# Designing an antibody Fv against UPF0102 protein DCF87_07075

Target, from Verrucomicrobiota: MNGGKLFLSFLNYCRAFLAELFFGKDLSTNDLRGKFGEKLAKRFLRKKGYSFLEKNWRCQKNRRLEIDLIFKDGEILVFVEVRSRSSKSLVSGYDSINRKKLNILKRAFNSYLRANSRQFPNYRFDIVEIDLPSEKYLKPSIYHHENIAIF

Starting Fv, with heavy (HC) and light (LC) chains each numbered sequentially: VH: QVQLVQSGAEVKKPGASVKVSCKASGYTFTVYNIHWVRQAPGQGLEWMGTINPYDGDTNYAQKFQGRVSMTRDTSTSTVYMELSSLRYEDTAVYYCARDLDTLLTLLLGDFFGTLAYWGQGTLVTVSS VL: QSVLTQPASVSGSPGQSITISCTGTSSDVRGLNFVSWYQQHPGKAPKLMIYEADDRASGVSSRFSGSKSGNTASLTISGLQAEDEADYYCFSTLSRNNSVFGGGTKLTVL

Predicted complex (target, then binder):
Amino acid sequence: MNGGKLFLSFLNYCRAFLAELFFGKDLSTNDLRGKFGEKLAKRFLRKKGYSFLEKNWRCQKNRRLEIDLIFKDGEILVFVEVRSRSSKSLVSGYDSINRKKLNILKRAFNSYLRANSRQFPNYRFDIVEIDLPSEKYLKPSIYHHENIAIF
Amino acid sequence: QVQLVQSGAEVKKPGASVKVSCKASGYTFTVYNIHWVRQAPGQGLEWMGTINPYDGDTNYAQKFQGRVSMTRDTSTSTVYMELSSLRYEDTAVYYCARDLDTLLTLLLGDFFGTLAYWGQGTLVTVSS
Amino acid sequence: QSVLTQPASVSGSPGQSITISCTGTSSDVRGLNFVSWYQQHPGKAPKLMIYEADDRASGVSSRFSGSKSGNTASLTISGLQAEDEADYYCFSTLSRNNSVFGGGTKLTVL
């Protein structure tokens, strides 16, 4: 049983990968972490068997209205918000999104639905929260919160 | 610039072994898997296996189990593929290719590969 | 053993759109979510075009797109150009030690 040895090897691997990914850049840079987290979330949902439709959708008339990822779970349209986990330990995706952001998301989802409602009669909102490896927490954590009340 | 430079062409007799090298540069060698792919003349691409240069872990295609050995030397940023008990049908161009997103694969417990950067290829000819 | 089936050849005229299919079995549905597509010109190493079914590799023209439905992945080339004439391969890891290329499709631009 190589549990402890495997963990140390995985830590060093994650450090080498993060160094490569950020190559001389500040590891606290939110844009780079956000892009990596989005790639991880997309692959995670594909592994769950969801069908990918598109990423970074923006409303043509209001470019502030943005949806991170759009999937199908069978015939159900799934809007996905990808978030970095906050510094405090949160267990609810709904509670971890501020009210202003939630209103913007609701408007974005409704804008998408108006353009596509006859294609997608059933839909939901999911949140994928990701804690990337760090010096304190060496293994990534992915939290998938399905069917968050927003509509 | 990611670059993979392979050793030169080889001519071998049936029953011999061949060892092809692939020297990597332009990135952190240990964080991406290296795959080996071959292509016989006039034929399609055939995946042979992969090596993780960090710890030397390997996965081989069933067809090559027992005949293929993949190793690496982290001090020279070089991987090696050795194919033994050569047959006439092993005549092919052998490519090394770097994986795109090895960490993403490992973080999810996956084994999917994507062959993002390719070496120039090494022709191995097996003839008497 | 698992195989990925591609048509042996496809053809199109400049400016047309063409689609190359890559079909697995019903047990390959999840693996094909991670299919990648490679272009190979004669005498050259393959080049990654599409990965994870529909993500375009860096520097690849937006004329190339990928999609997947069930156990069939597709590569679509719009606005066909003479330089697109090449062999095209799909690739996926279908099980732990079973990564496989499709048989390849020769694209001819008429």
């Amino acid at each position: 049983m190589n549990g402890g040895k495997l963990f140390l090897s995985f830590l060093n691997y994650c450090r080498a990968f993060l160094a490569e990914l950020f190559f001389g850049k500040d590891l606290s840079t939110n844009d780079l972490r956000g892009k990596f987290g989005e790639k991880l979330a997309k692959r995670f949902l594909r592994k769950k068997g969801y069908s990918f439709l598109e990423k970074n959708w923006r409303c043509q008339k209001n470019r502030r209205l943005e949806i991170d990822l759009i999937f199908k779970d069978g015939e159900i349209l799934v809007f996905v918000e990808v978030r970095s986990r906050s510094s405090k330990s949160l267990v609810s995706g709904y509670d971890s999104i501020n009210r202003k952001k939630l209103n913007i998301l609701k408007r974005a989802f409704n804008s998408y639905l108006r353009a596509n409602s006859r294609q997608f009669p059933n839909y939901r909102f999911d949140i994928v929260e990701i804690d990337l490896p760090s010096e304190k927490y060496l293994k990534p954590s992915i939290y998938h919160h399905e069917n968050i009340a927003i509509f | 610039q990611v670059q993979l430079v392979q050793s030169g062409a080889e001519v071998k007799k049936p029953g011999a072994s061949v060892k092809v090298s692939c020297k990597a540069s332009g990135y952190t060698f240990t964080v991406y898997n290296i795959h080996w792919v071959r292509q016989a003349p006039g034929q399609g691409l055939e995946w042979m296996g992969t090596i993780n240069p960090y710890d030397g872990d390997t996965n081989y295609a069933q067809k090559f189990q027992g005949r293929v050995s993949m190793t690496r030397d982290t001090s020279t940023s070089t991987v090696y593929m050795e194919l033994s008990s050569l047959r006439y049908e092993d005549t092919a161009v052998y490519y090394c290719a770097r994986d795109l997103d090895t960490l993403l694969t490992l973080l999810l417990g996956d084994f999917f590969g994507t062959l993002a950067y390719w070496g120039q290829g090494t022709l191995v000819t097996v003839s008497s | 053993q698992s195989v990925l089936t591609q048509p042996a050849s496809v053809s199109g005229s400049p400016g047309q759109s063409i689609t190359i299919s890559c079909t697995g079995t019903s047990s390959d549905v999840r693996g094909l979510n991670f299919v990648s597509w490679y272009q190979q010109h004669p005498g050259k190493a393959p080049k990654l075009m599409i990965y994870e079914a529909d993500d375009r590799a860096s520097g690849v023209s937006s004329r190339f797109s990928g999609s997947k439905s069930g156990n069939t992945a597709s590569l679509t080339i719009s606005g066909l150009q003479a330089e697109d004439e090449a062999d095209y391969y799909c690739f996926s890891t279908l099980s732990r030690n079973n990564s496989v290329f499709g048989g390849g499709t020769k694209l001819t631009v008429l």

All structures and binding outcomes here are computer predictions, not measurements.

## Design 1

Q: HC Tyr32 rests against target Glu20, HC Asp110 pairs with target Lys47, and LC Asp55 with target Lys42, Arg46 and Lys55. Should HC Tyr32→Ser/HC Asp110→Leu/LC Asp55→Ala go into affinity maturation?

A: No; the set is predicted to undermine binding. No reliable complex emerges. Lost salt bridges may be responsible, but no substitution can be singled out.

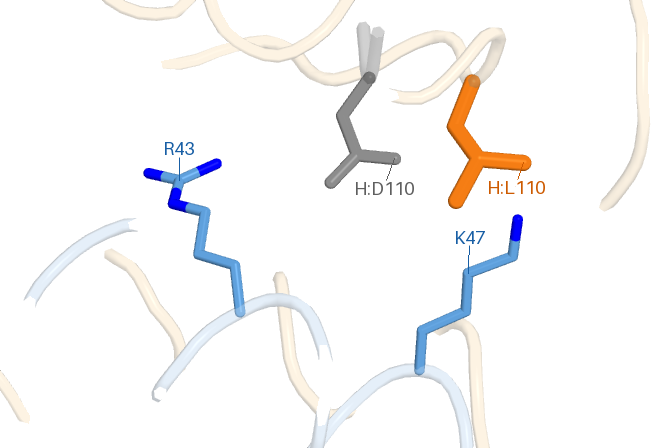
HC Asp110→Leu near target Arg43 and Lys47, with the old side chain gray, the new one orange and the target blue. Throughout, dashed lines are the polar contacts of just the one model drawn; the discussion ignores those that don't recur across predictions.

## Design 2

Q: HC Tyr27, in CDR-H1, grazes target Glu20. Does the HC Tyr27→Trp variant lose affinity?

A: No, predicted affinity is about preserved. Tryptophan also just brushes Glu20, so the larger ring seems to add little. The starting Fv remains the incumbent.

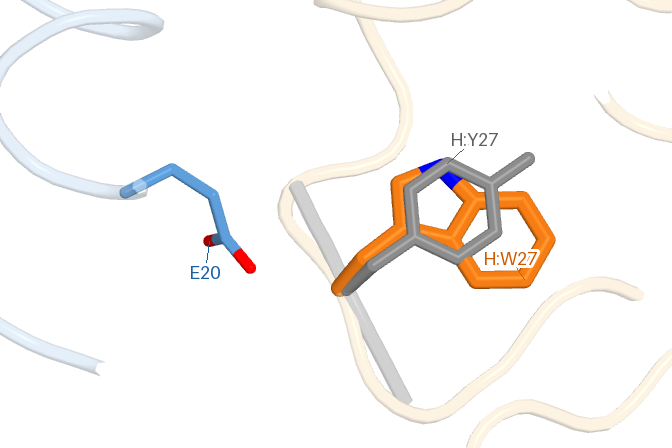
HC Tyr27→Trp near target Glu20.

## Design 3

Q: In CDR-H3, HC Asp101 pairs with target Lys39 and HC Thr102 skims target Tyr13; LC Asp55 holds three salt bridges. Would swapping in HC Asp101→Gly/HC Thr102→Ile/LC Asp55→Glu be an upgrade?

A: No, a predicted downgrade, with no dependable binding pose. Glutamate keeps the charge, but its own effect cannot be separated from the other two.

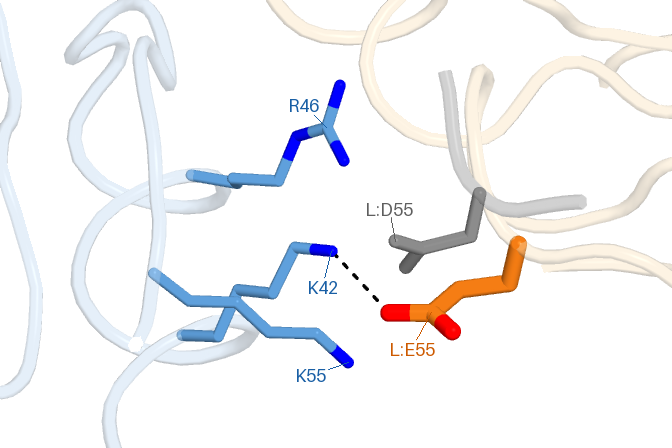
LC Asp55→Glu near target Lys42, Arg46 and Lys55.

## Design 4

Q: LC Asn33, in CDR-L1, hydrogen-bonds to the backbone of target Arg46. Is LC Asn33→His a stronger or weaker binder than the incumbent?

A: Neither; modelled binding is roughly equivalent, so the incumbent stays. Histidine bonds to Arg46 through its own backbone, perhaps compensating, while LC Arg30 comes near the like-charged target Lys47.

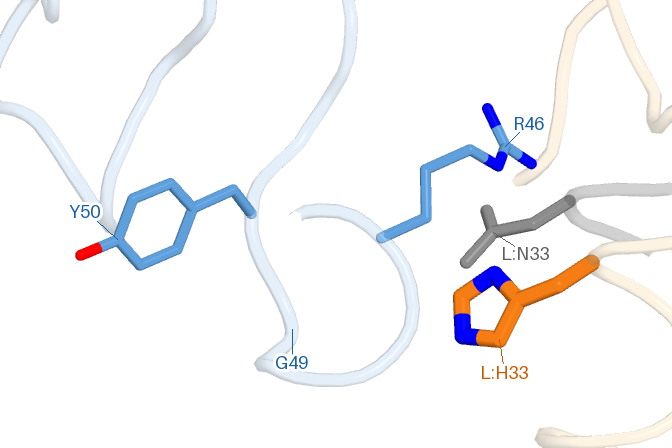
LC Asn33→His near target Arg46, Gly49 and Tyr50.

## Design 5

Q: HC Leu107 nestles against target Phe10, Phe36, Leu40 and Pro140. LC Asn33 bonds to target Arg46, and LC Asp54 pairs with target Lys42 and Arg46 while touching Phe52. Would HC Leu107→Met/LC Asn33→Asp/LC Asp54→Gln be a step backward?

A: Yes, predicted binding worsens, and the model finds no convincing arrangement. Hydrophobic and polar contacts change together, leaving the cause open.

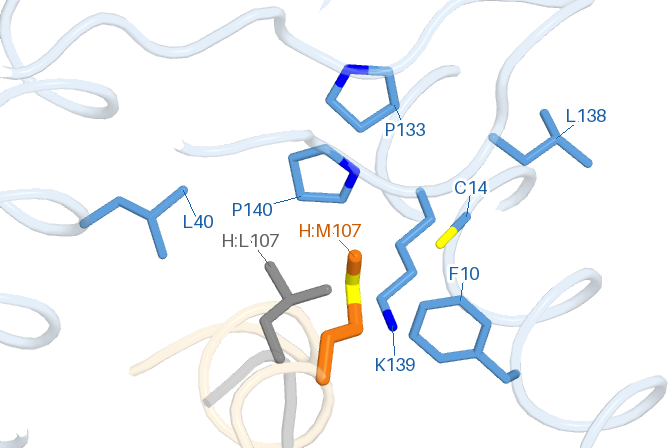
HC Leu107→Met near target Phe10, Cys14, Leu40 and Pro140.

## Design 6

Q: HC Gly109, in CDR-H3, lightly touches target Lys47. Should HC Gly109→Asn go into affinity maturation?

A: Yes; it is predicted to boost binding and becomes the incumbent. Asparagine itself adds little contact, but HC Leu103 gains target Phe36, HC Phe112's backbone bonds to target Arg43, and HC Asp110 switches its salt bridge from Lys47 to Arg43. HC Tyr54 loses its packing on target Tyr13. Replacing flexible glycine may settle the loop into a better shape.

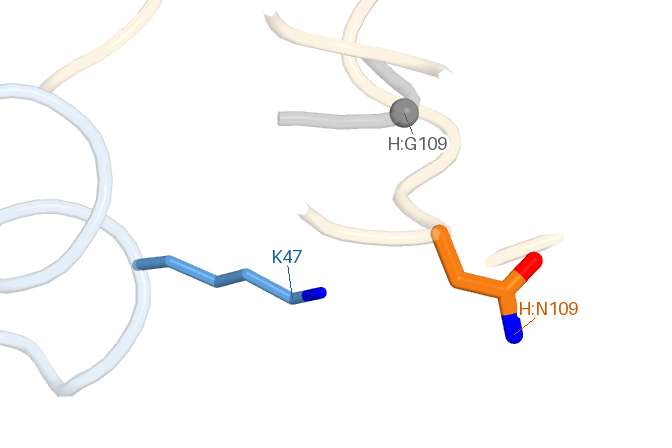
HC Gly109→Asn near target Lys47.

## Design 7

Q: HC Asn52, in CDR-H2, has no lasting target contact. Does the HC Asn52→Phe variant lose affinity?

A: Yes, predicted affinity falls. The ring meets target Tyr13 and HC Thr28 packs against target Glu20, but LC Asn33 loses a bond to target Tyr50's backbone. The contacts do not clearly explain the decline.

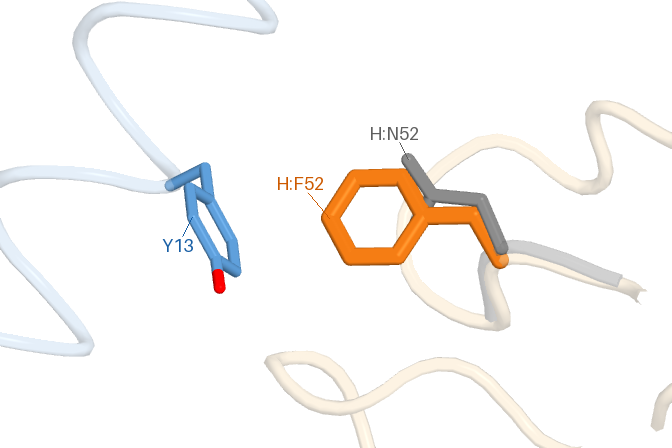
HC Asn52→Phe near target Tyr13, with the old binder overlaid on the new pose.

## Design 8

Q: HC Asp110 pairs with target Arg43 and leans on Lys47. Suppose someone swapped in HC Asp110→Trp. Would that be an upgrade?

A: No, a large predicted downgrade, leaving no credible complex. A bulky neutral ring probably cannot replace a small acid beside two positive side chains.

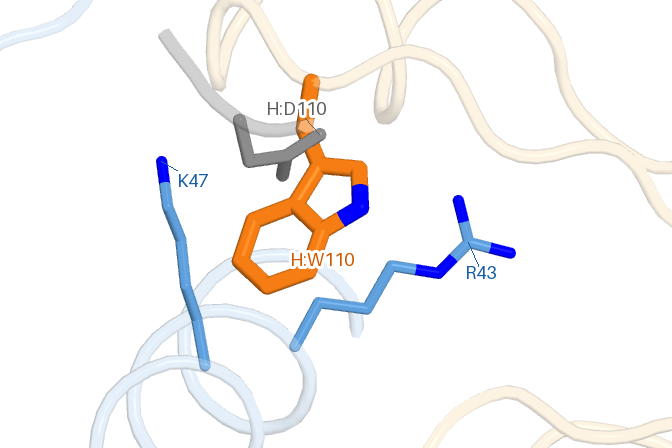
HC Asp110→Trp near target Arg43 and Lys47.

## Design 9

Q: HC Asp55 and HC Asp57, in CDR-H2, make no steady target contact; LC Asp54, in CDR-L2, pairs with target Lys42 and Arg46. Is HC Asp55→Asn/HC Asp57→Asn/LC Asp54→Asn a stronger or weaker binder?

A: A stronger one in the model, and all three join the incumbent. LC Asn54 trades salt bridges for hydrogen bonds to Arg46 and target Phe52's backbone. HC Thr28 gains bonds to target Glu20, and LC Glu52 packs against Arg46. Both new HC asparagines stay out of steady contact. Hydrogen bonding may suffice at LC position 54, though the credit cannot be divided.

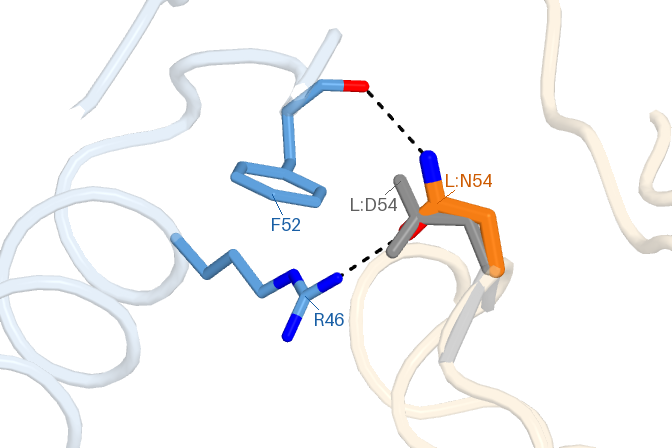
LC Asp54→Asn near target Arg46 and Phe52, with the old binder overlaid on the new pose.

## Design 10

Q: LC Asp55 forms salt bridges with target Lys42 and Arg46. Would LC Asp55→Arg be a step backward?

A: Yes, predicted binding worsens sharply, with no trustworthy pose. Reversing the charge likely turns attraction to this basic patch into repulsion.

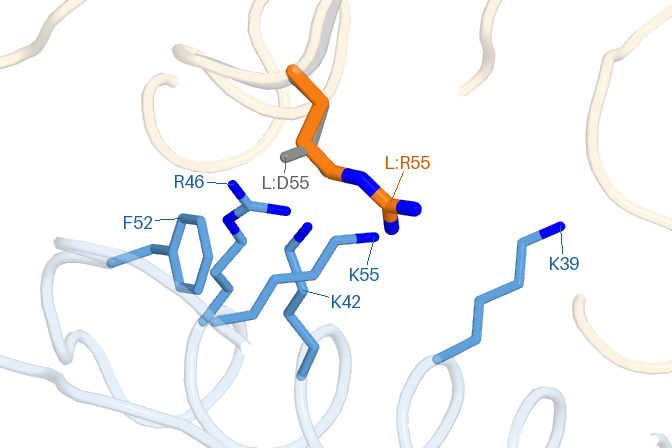
LC Asp55→Arg, overlaid on the earlier pose, near target Lys42, Arg46 and Lys55.

## Design 11

Q: HC Tyr32 lies against target Phe17 and Glu20, while HC Asp110 and the backbone of HC Phe112 hold target Arg43. Should HC Tyr32→Leu/HC Asp110→Trp/HC Phe112→Trp go into affinity maturation?

A: No; it is predicted to undermine binding severely, and no reliable docking remains. HC Asp110→Trp was similarly damaging alone, so it could account for this without the other two.

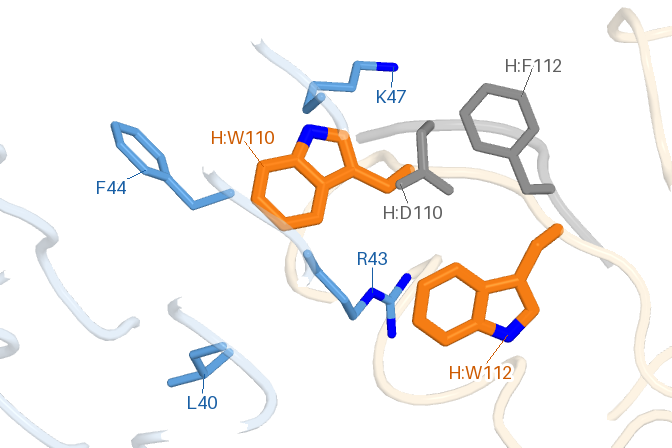
HC Asp110→Trp/HC Phe112→Trp near target Leu40, Arg43, Phe44 and Lys47.

## Design 12

Q: HC Leu108 fits against target Leu40, Arg43 and Phe44, its backbone bonding to Lys47. Does the HC Leu108→Trp variant lose affinity?

A: Yes, predicted affinity drops steeply. Tryptophan keeps Leu40 and reaches target Pro140 but gives up the rest. HC Thr28 also loses its bonds to target Glu20, and HC Tyr32 leaves target Phe17. The ring is probably too large and shifts the binder.

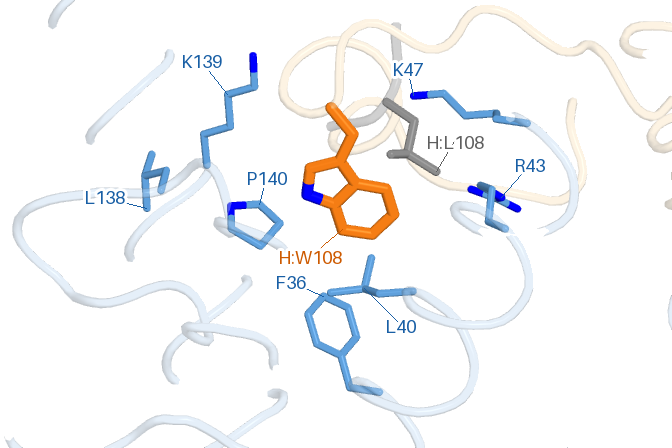
HC Leu108→Trp near target Leu40, Arg43, Lys47 and Pro140.

## Design 13

Q: HC Asp101 forms a salt bridge with target Lys39. Would swapping in HC Asp101→Gln be an upgrade?

A: Yes, a predicted upgrade, and the new incumbent. Glutamine only grazes target Phe17 and Arg43. However, HC Asp110 regains its salt bridge to target Lys47, HC Leu108 packs against that lysine, and HC Thr28 meets target Ala16. Two hydrogen bonds go: HC Thr28's side chain to Glu20, and LC Arg30 to Lys47's backbone. Releasing Lys39 may let CDR-H3 seat better.

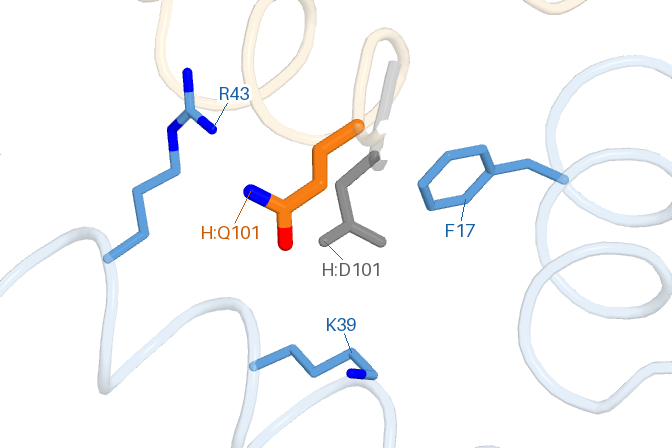
HC Asp101→Gln near target Phe17, Lys39 and Arg43.

## Design 14

Q: HC Val31 packs against and bonds to target Tyr13, HC Gln101 makes only glancing contact, and HC Leu103 covers target Tyr13, Cys14, Phe17 and Phe36. Is HC Val31→Ala/HC Gln101→Asp/HC Leu103→Ile a stronger or weaker binder?

A: A weaker one, by prediction. The Lys39 salt bridge returns, but HC Ile103 retains only Cys14 and Phe17. HC Ala31 keeps its backbone bond and packs on Phe17 instead of Tyr13. Undoing the helpful glutamine and thinning the packing could both contribute.

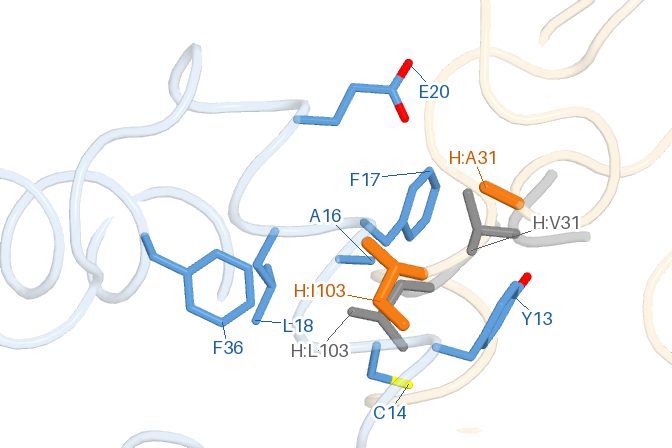
HC Leu103→Ile/HC Val31→Ala near target Tyr13, Cys14, Phe17 and Phe36.

## Design 15

Q: HC Val31 holds target Tyr13, HC Tyr54 hydrogen-bonds to target Ser9, and LC Arg30 skims target Lys47, Lys48 and Gly49. Would HC Val31→Ser/HC Tyr54→Arg/LC Arg30→Ile be a step backward?

A: Yes, modelled binding worsens. LC Ile30 packs against Lys47, but HC Ser31 merely brushes target Ala16, and HC Arg54 only grazes Tyr13. HC Leu106 also leaves Tyr13. A looser hold on that ring is a plausible cause, though no substitution is isolated.

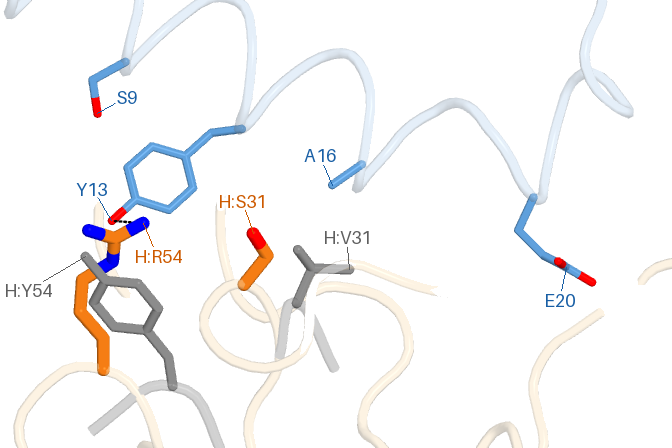
HC Val31→Ser/HC Tyr54→Arg near target Ser9, Tyr13 and Ala16.

## What this target wants

The best is Design 13, predicted to bind far better than the start. It carries HC Asp55→Asn/HC Asp57→Asn/HC Asp101→Gln/HC Gly109→Asn/LC Asp54→Asn.

Final sequence: VH: QVQLVQSGAEVKKPGASVKVSCKASGYTFTVYNIHWVRQAPGQGLEWMGTINPYNGNTNYAQKFQGRVSMTRDTSTSTVYMELSSLRYEDTAVYYCARDLQTLLTLLLNDFFGTLAYWGQGTLVTVSS VL: QSVLTQPASVSGSPGQSITISCTGTSSDVRGLNFVSWYQQHPGKAPKLMIYEANDRASGVSSRFSGSKSGNTASLTISGLQAEDEADYYCFSTLSRNNSVFGGGTKLTVL

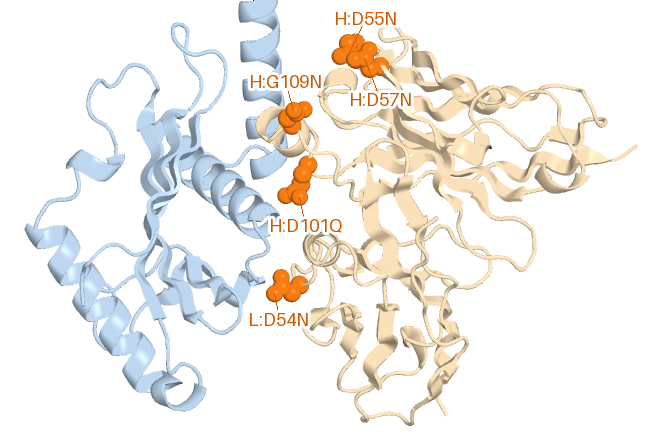
The final complex, with the target pale blue, the binder pale orange and changed side chains as orange spheres.

The predictions favor a leucine-rich CDR-H3. HC Leu103, Leu104, Leu106, Leu107 and Leu108 cover a hydrophobic, largely helical surface including target Phe10, Tyr13, Phe17, Phe36, Leu40 and Phe44. HC Val31 and Tyr32 extend that packing, although only combined substitutions test them.

They also favor acids facing the neighboring basic patch: HC Asp110 for target Arg43 and Lys47, LC Glu52 for Arg43 and Arg46, and LC Asp55 for Lys42 and Arg46. Not every salt bridge is needed, however. Neutral amides suit HC position 101 and appear acceptable at LC position 54, and asparagine outperforms glycine at HC position 109.

The predictions argue against tryptophan at HC positions 108 and 110, phenylalanine at HC position 52, and reversing the charge of LC Asp55.